# Reshaping a minibinder for 3-dehydroquinate dehydratase

The starting design is a 71-residue minibinder that lays two helices against a mostly helical surface of 3-dehydroquinate dehydratase from Thermococcus gammatolerans.

Target sequence: MIAGVVVARNAREAVAKIREGNADLYEVRLDRFESFELAPLKPFADRLIITIRRAEEGGFRRIPEEERLELYRRAMTLKPRYVDVEARSEIAGEVMREARKRRVGVILSHHDFEGTPPFETLMEILQGMASMAPDVVKIVPTANSHLDNVRVLRLYEHAENLVAFCMGPLGRISRLFSALLAPFTYASLEKAVAPGQMSVEELRQLLVMLDGR

Starting design: KKKLLNVKRELALFLEIAQKGFKEWRKNKKGNLKTRFDLLIEIMKELVEKIEKLEKEMEENGEEEEDDDDF

Binder helix 1 rests on the target's Arg172 and a hydrophobic patch that includes Leu176, Leu206 and Leu210. Helix 2 covers target residues His146, Ile173 and Phe177 and reaches Glu157. Throughout, residues numbered up to 71 are the binder's, and higher numbers are the target's.

Every structure and binding outcome here is computed rather than measured. Each mutant is built on the running best and compared with it.

## Leu11Asp and Ile41Tyr

Problem: Leu11 in helix 1 touches Leu176 and Leu206, while Ile41 in helix 2 grazes Val150 and Arg154. How do aspartate and tyrosine fare there?

Solution: The pair is predicted to improve binding and becomes the running best. Asp11 forms a salt bridge with Arg172, replacing one from Glu10, and Tyr41 leans on Arg154. Either could contribute, although Asp11 also sits near the like-charged Glu202.

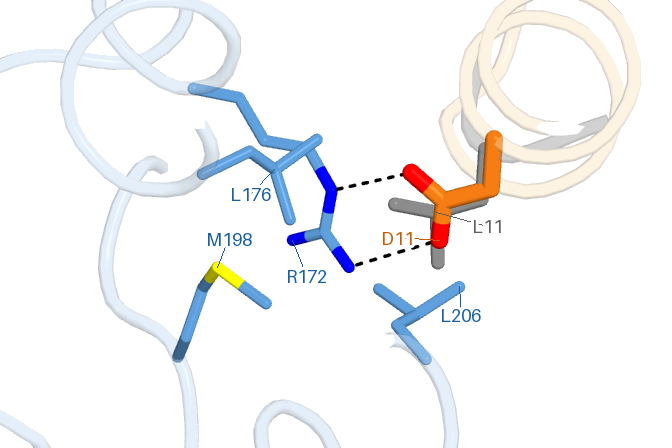
Leu11Asp beside Arg172 and Leu206, with the old side chain gray, the new one orange and target residues blue. Here and below, any dashes link polar atoms that lie close in one sampled model; some don't hold up in repeat predictions, and the text doesn't count them.

## Val7Phe and Tyr41Ile

Problem: Val7 in helix 1 contacts Arg172, and Tyr41 contacts Arg154. What if the first gains a ring and the second loses one?

Solution: This mutant is probably inferior by the score and is set aside. Phe7 leaves Arg172 for Gln205, Leu206 and Met209, while Ile41 meets Val150 and Arg154. The ring may fit poorly beside the arginine.

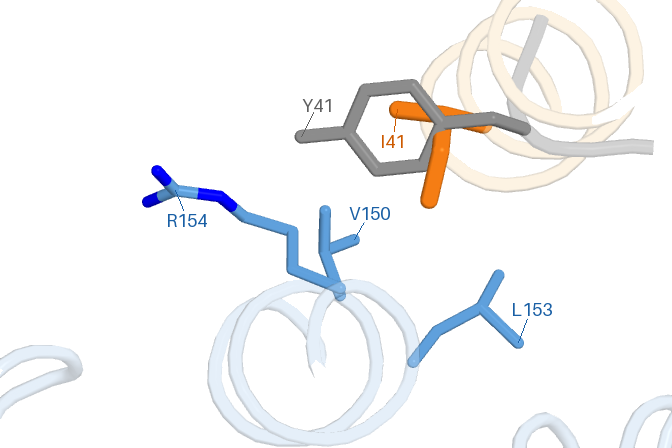
Tyr41Ile with Val150, Leu153 and Arg154.

## Tyr41Ile

Problem: What happens when only Tyr41, lying against Arg154, returns to isoleucine?

Solution: The substitution is predicted to be harmless but offers no gain, so Tyr41 stays. Ile41 only brushes Val150 and Arg154, which suggests that Asp11 supplies most of the earlier improvement.

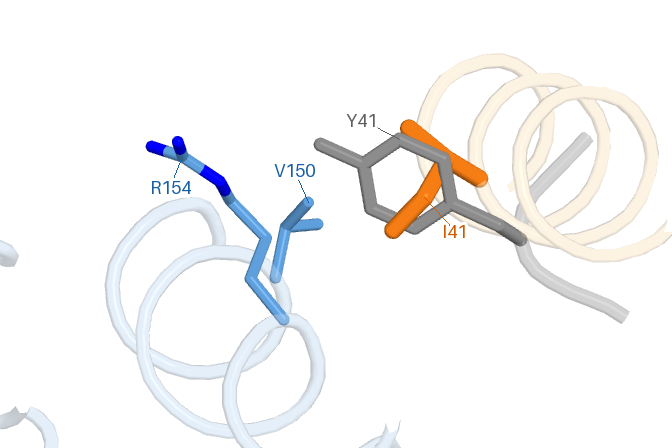
Tyr41Ile next to Val150 and Arg154.

## Val7Phe and Phe37Val

Problem: Val7 touches Arg172, and Phe37 in helix 2 covers Tyr156 and Glu157. Can they trade side chains?

Solution: The swap is computed to be unfavorable and is dropped. Phe7 contacts Arg172 and Pro195, and Val37 keeps both neighbors. Leu47 loses Ile173, so looser packing along helix 2 may be responsible.

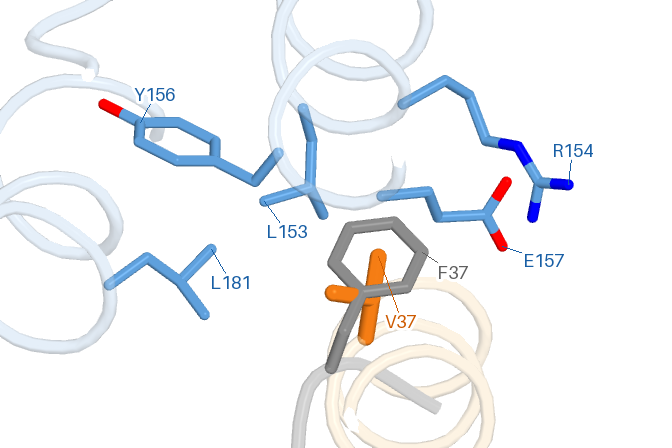
Phe37Val near Tyr156 and Glu157.

## Asp11Leu

Problem: Asp11 pairs with Arg172 and touches Leu206, but lies near Glu202. What does restoring leucine do?

Solution: It is predicted to impair binding severely, so Asp11 stays. The binder can no longer be placed reliably. The salt bridge seems important, though this cannot be the whole explanation, since the starting design does find a pose with Leu11.

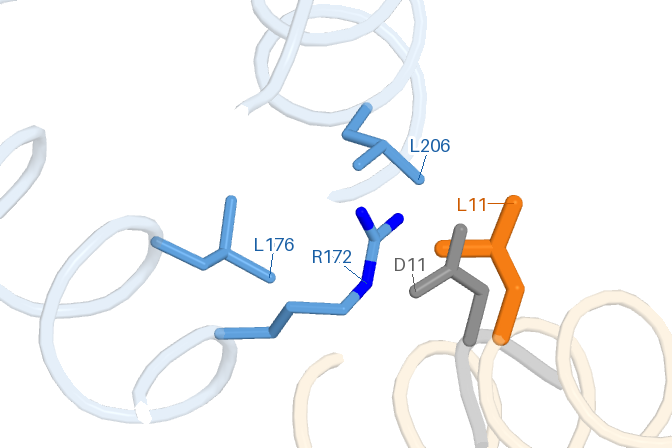
Asp11Leu with Arg172, Leu176 and Leu206.

## Val7Asp, Phe22Met and Glu52Ile

Problem: In helix 1, Val7 touches Arg172 and Phe22 touches Leu210. Glu52 in helix 2 skims His146 and Leu147. What comes of replacing all three?

Solution: The mutant is far superior by the score and becomes the running best. Asp7 adds a salt bridge to Arg172 and a hydrogen bond to the Gly196 backbone. Met22 retains Leu210, and Ile52 settles against His146 and Leu147. Both charge pairing and nonpolar packing plausibly help, but their shares cannot be separated.

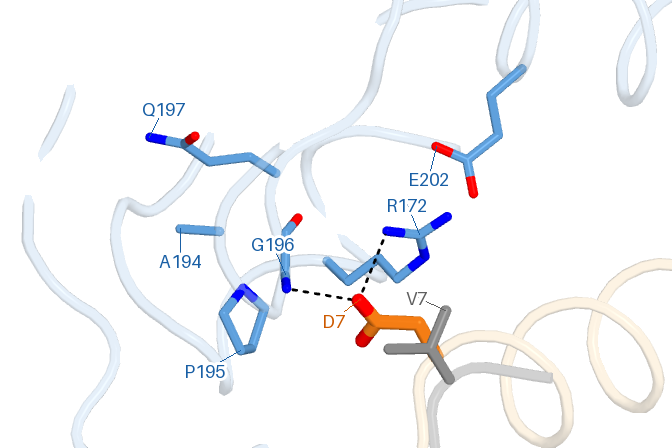
Val7Asp beside Arg172, Pro195 and Gly196.

## Val48Ile

Problem: Val48 in helix 2 nestles among His146, Leu147, Val150 and Ile173. Is there room for another carbon?

Solution: Isoleucine is predicted to diminish binding, and valine stays. Despite being larger, Ile48 loses Leu147 and Val150, suggesting a snug site that suits valine's shape.

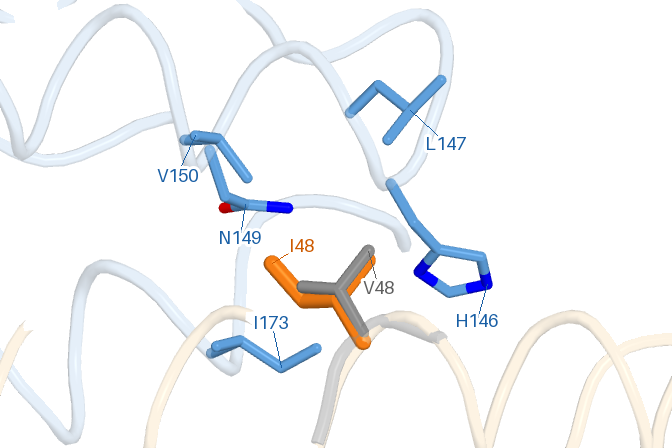
Val48Ile among His146, Leu147, Val150 and Ile173.

## Leu4Val and Ile51Tyr

Problem: Leu4, in the binder's opening loop, touches Leu170, while Ile51 in helix 2 contacts His146 and Ile173. What if one shrinks and the other grows?

Solution: The combination is predicted to be harmful and is not kept. Val4 has no stable contact, and Tyr51 gains no new partner. Leu47 also loses Phe177, perhaps because the ring displaces its helix.

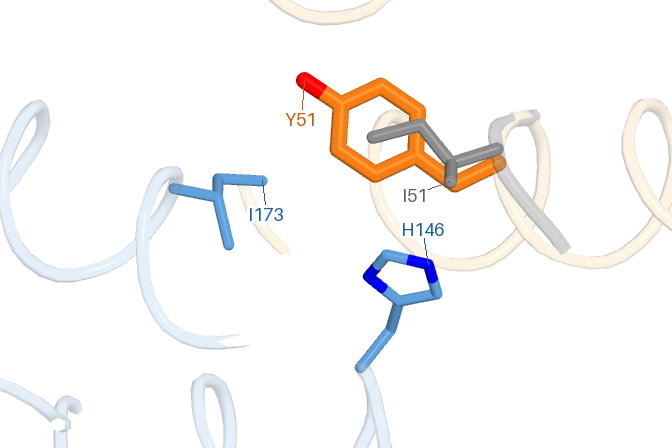
Ile51Tyr against His146 and Ile173.

## Phe37Asn

Problem: Phe37 lies across Arg154, Tyr156 and Glu157. How does a small polar residue compare?

Solution: Predicted binding is about unchanged, and Phe37 remains. Asn37 touches Leu181 instead, so this partly charged patch apparently does not require a ring.

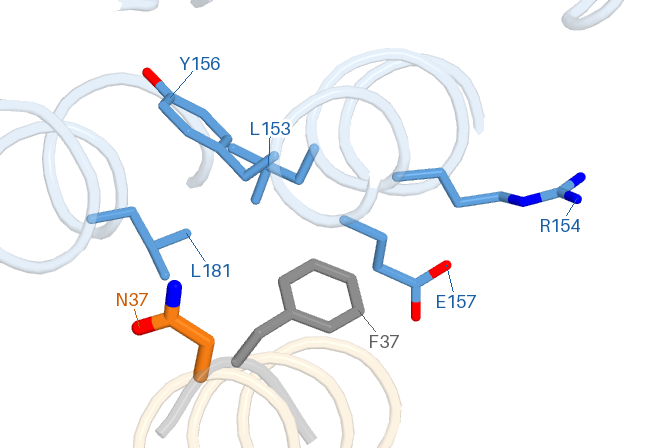
Phe37Asn with Arg154, Tyr156, Glu157 and Leu181.

## Ala18Val, Phe37Tyr and Ile51Gln

Problem: Ala18 in helix 1 scarcely reaches Leu210, Phe37 covers Arg154, Tyr156 and Glu157, and Ile51 spans His146 and Ile173. How do added bulk and polarity fare?

Solution: Together they are computed to be highly unfavorable, and none is retained. Val18 contacts Phe177 and Leu210, Tyr37 loses Arg154, and Gln51 loses Ile173. A polar amide may suit that last hydrophobic site poorly, though any of the three could contribute.

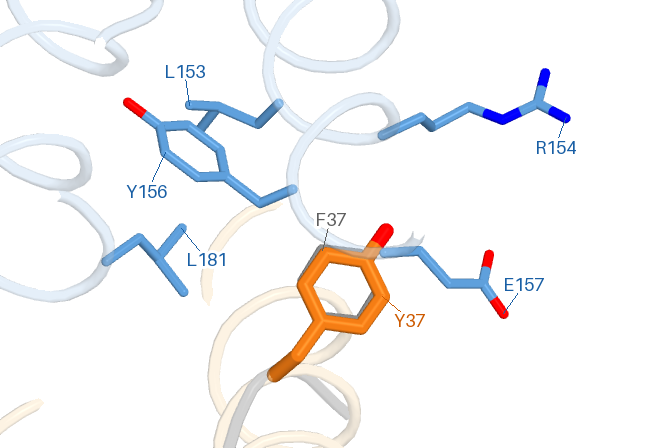
Phe37Tyr near Arg154, Tyr156 and Glu157.

## Leu40Tyr

Problem: Leu40 in helix 2 sits on Phe177, Leu180 and Leu181. What does an aromatic side chain do here?

Solution: Tyrosine is predicted to boost binding slightly and joins the running best. It keeps the same partners, and its broader face may cover them a little more fully.

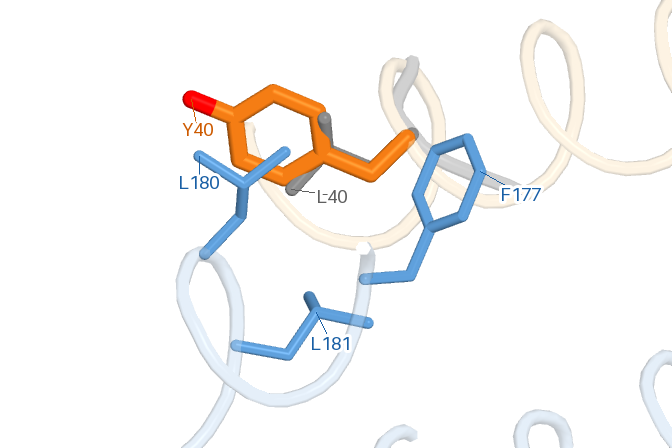
Leu40Tyr against Phe177, Leu180 and Leu181.

## Phe37Val, Tyr40Leu and Val48Ile

Problem: Along helix 2, Phe37 meets the Tyr156 patch, Tyr40 the Phe177 patch and Val48 the site around Leu147. What if all three are aliphatic?

Solution: By the score, this mutant is inferior, so the running best stands. Val37 trades Arg154 for Leu181, Leu40 keeps its partners, and Ile48 again loses Leu147 and Val150. That agrees with the single substitutions at positions 40 and 48.

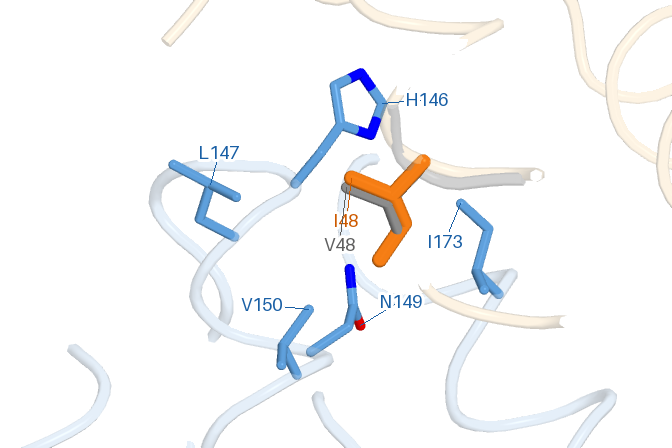
Val48Ile beside His146, Leu147, Val150 and Ile173.

## Asp11Phe and Phe37Lys

Problem: Asp11 pairs with Arg172, while Phe37 rests on Arg154, Tyr156 and Glu157. What follows from a ring at 11 and a positive charge at 37?

Solution: The pair is predicted to diminish binding sharply and is discarded. Phe11 contacts Leu176 and Met198, and Lys37 forms a salt bridge with Glu160. Glu10 now pairs with Arg172, but seemingly cannot stand in for Asp11.

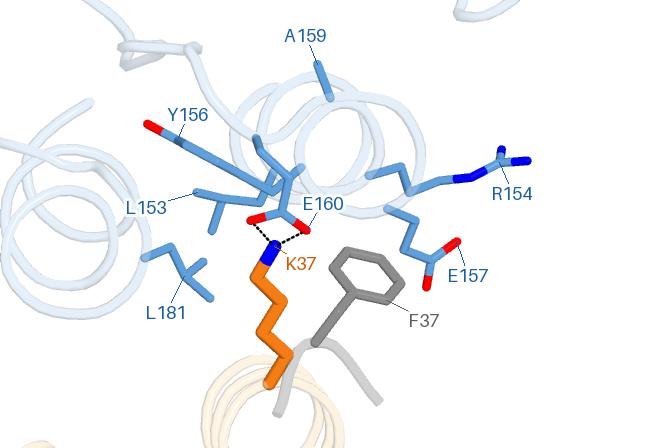
Phe37Lys with Glu157, Glu160 and Leu181.

## Asp7Phe

Problem: Asp7 engages Arg172 and the Gly196 backbone. How does phenylalanine compare?

Solution: The substitution is computed to be unfavorable, with some doubt, and Asp7 stays. Phe7 touches Pro169, Arg172, Pro195 and Gly196, which probably does not repay the lost salt bridge and hydrogen bond.

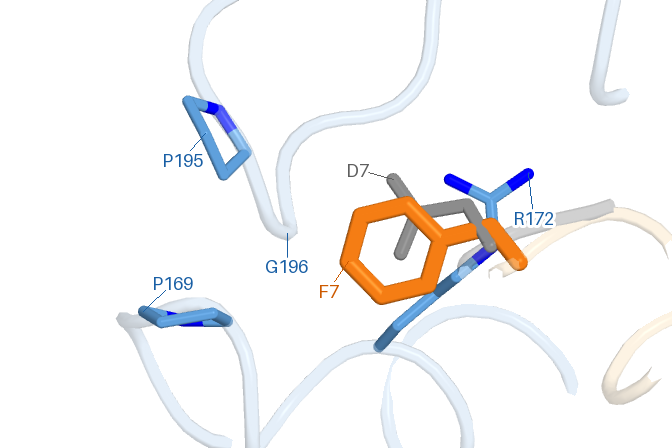
Asp7Phe among Pro169, Arg172, Pro195 and Gly196.

## Tyr41Glu and Glu55Leu

Problem: Tyr41 contacts Val150 and Arg154, and Glu55 hydrogen-bonds to His146. Can the acid move along helix 2 from position 55 to 41?

Solution: This mutant is far inferior by the score and is dropped. It has no dependable pose, so no contacts explain the result. Losing the hydrogen bond or placing a charge beside Val150 could each matter.

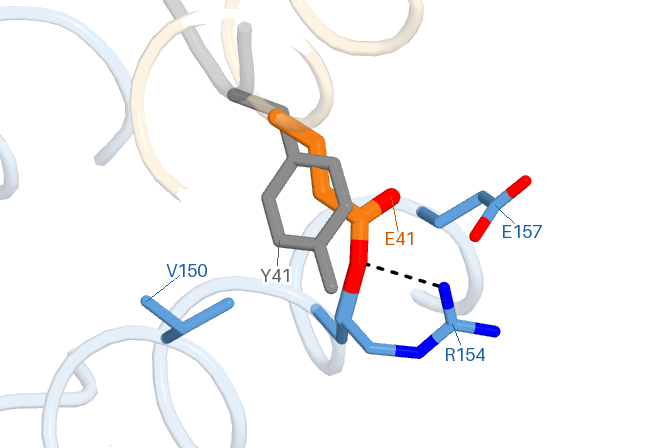
Tyr41Glu near Val150, Arg154 and Glu157.

## Asp7His, Phe37Arg and Ile51Phe

Problem: Asp7 pairs with Arg172, Phe37 covers the Tyr156 patch, and Ile51 touches His146 and Ile173. How do histidine, arginine and phenylalanine fare?

Solution: They are predicted to impair binding and are not adopted. His7 keeps the Gly196 hydrogen bond but lacks the salt bridge, a plausible cost. Arg37 bonds with Glu160 and the Tyr156 backbone, while Phe51 retains the same neighbors.

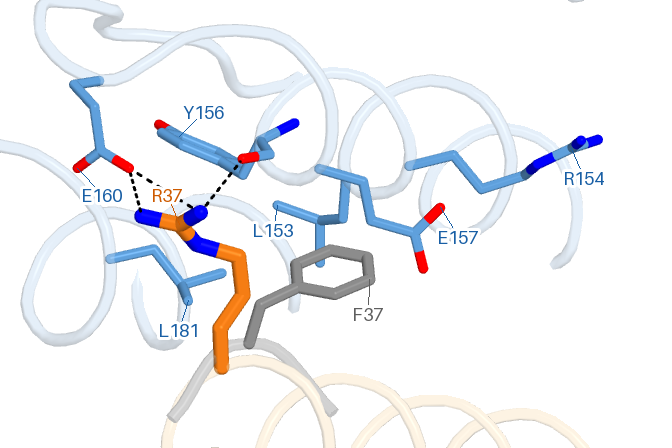
Phe37Arg with Tyr156, Glu160 and Leu181.

## Asp7Phe, Asp11Leu and Met22Leu

Problem: Both aspartates pair with Arg172, and Met22 touches Leu210. What if all three positions are nonpolar?

Solution: The change is predicted to be harmful and is not kept. Phe7 contacts Arg172, Met198 and Glu202, Leu11 rests on Leu206, and Leu22 hardly reaches Leu210. The missing salt bridges are the likeliest cause.

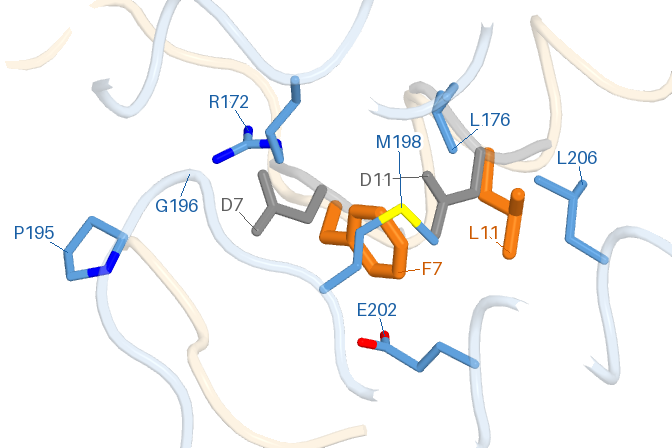
Asp7Phe and Asp11Leu around Arg172, Met198, Glu202 and Leu206.

## Asp11Trp and Ile43Trp

Problem: Asp11 contacts Arg172 and Leu206, and Ile43 in helix 2 touches Phe177. What do two tryptophans bring?

Solution: They are computed to be strongly unfavorable, leaving the running best unchanged. Trp11 spreads over Met198, Glu202, Gln205 and Leu206, and Trp43 adds Leu180 and Leu210. Lost charge pairing or crowding may outweigh the wider contact.

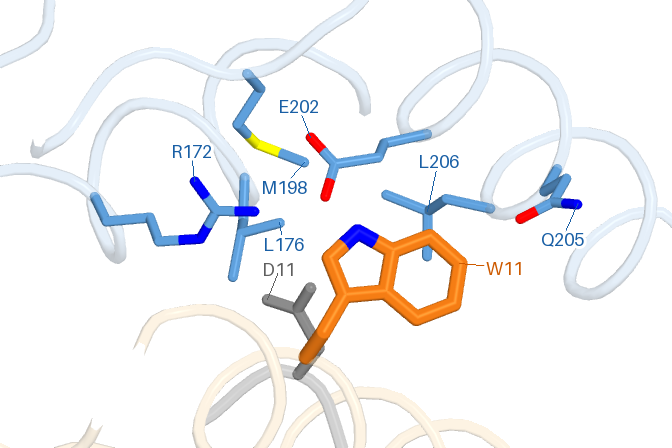
Asp11Trp with Arg172, Met198, Glu202, Gln205 and Leu206.

## The final design

The overall best is the Leu40Tyr mutant, which also carries Val7Asp, Leu11Asp, Phe22Met, Ile41Tyr and Glu52Ile. It is far superior to the start by the score, and its interface is predicted with confidence.

Final sequence: KKKLLNDKREDALFLEIAQKGMKEWRKNKKGNLKTRFDLYYEIMKELVEKIIKLEKEMEENGEEEEDDDDF

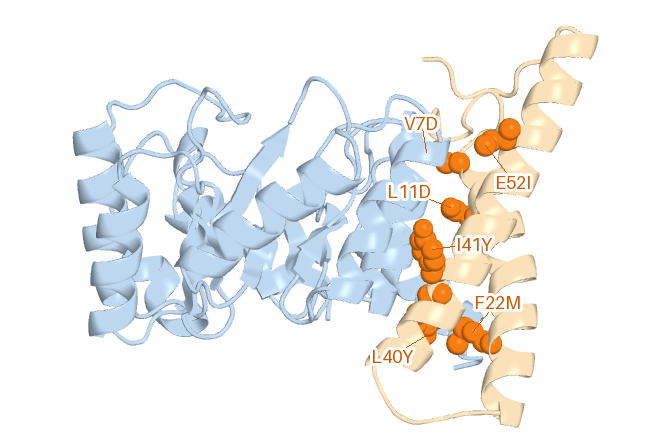
The final complex, with the target pale blue, the binder pale orange and side chains that differ from the start as orange spheres.

## What this target wants

The predictions favor aspartates at binder positions 7 and 11, both paired with the target's Arg172. The evidence is firmest at 11, where every mutant that removes the acid fares worse.

They also favor a closely fitted hydrophobic face. Phe14, Leu15 and Met22 gather around the target's Leu210, while Tyr40, Ile43, Met44 and Leu47 cover Phe177, with tyrosine slightly ahead of leucine at 40. Val48, Ile51 and Ile52 surround His146, to which Glu55 adds a hydrogen bond. Several of these positions are never varied alone, so their roles rest mainly on modelled contacts. Position 37 tolerates asparagine, and 41 tolerates isoleucine.

The predictions argue against trading either aspartate for a hydrophobic residue or enlarging Val48 to isoleucine. Replacing Ile51, putting tryptophan at 43 and moving the acid from 55 to 41 also look unfavorable, though that evidence comes only from combined substitutions.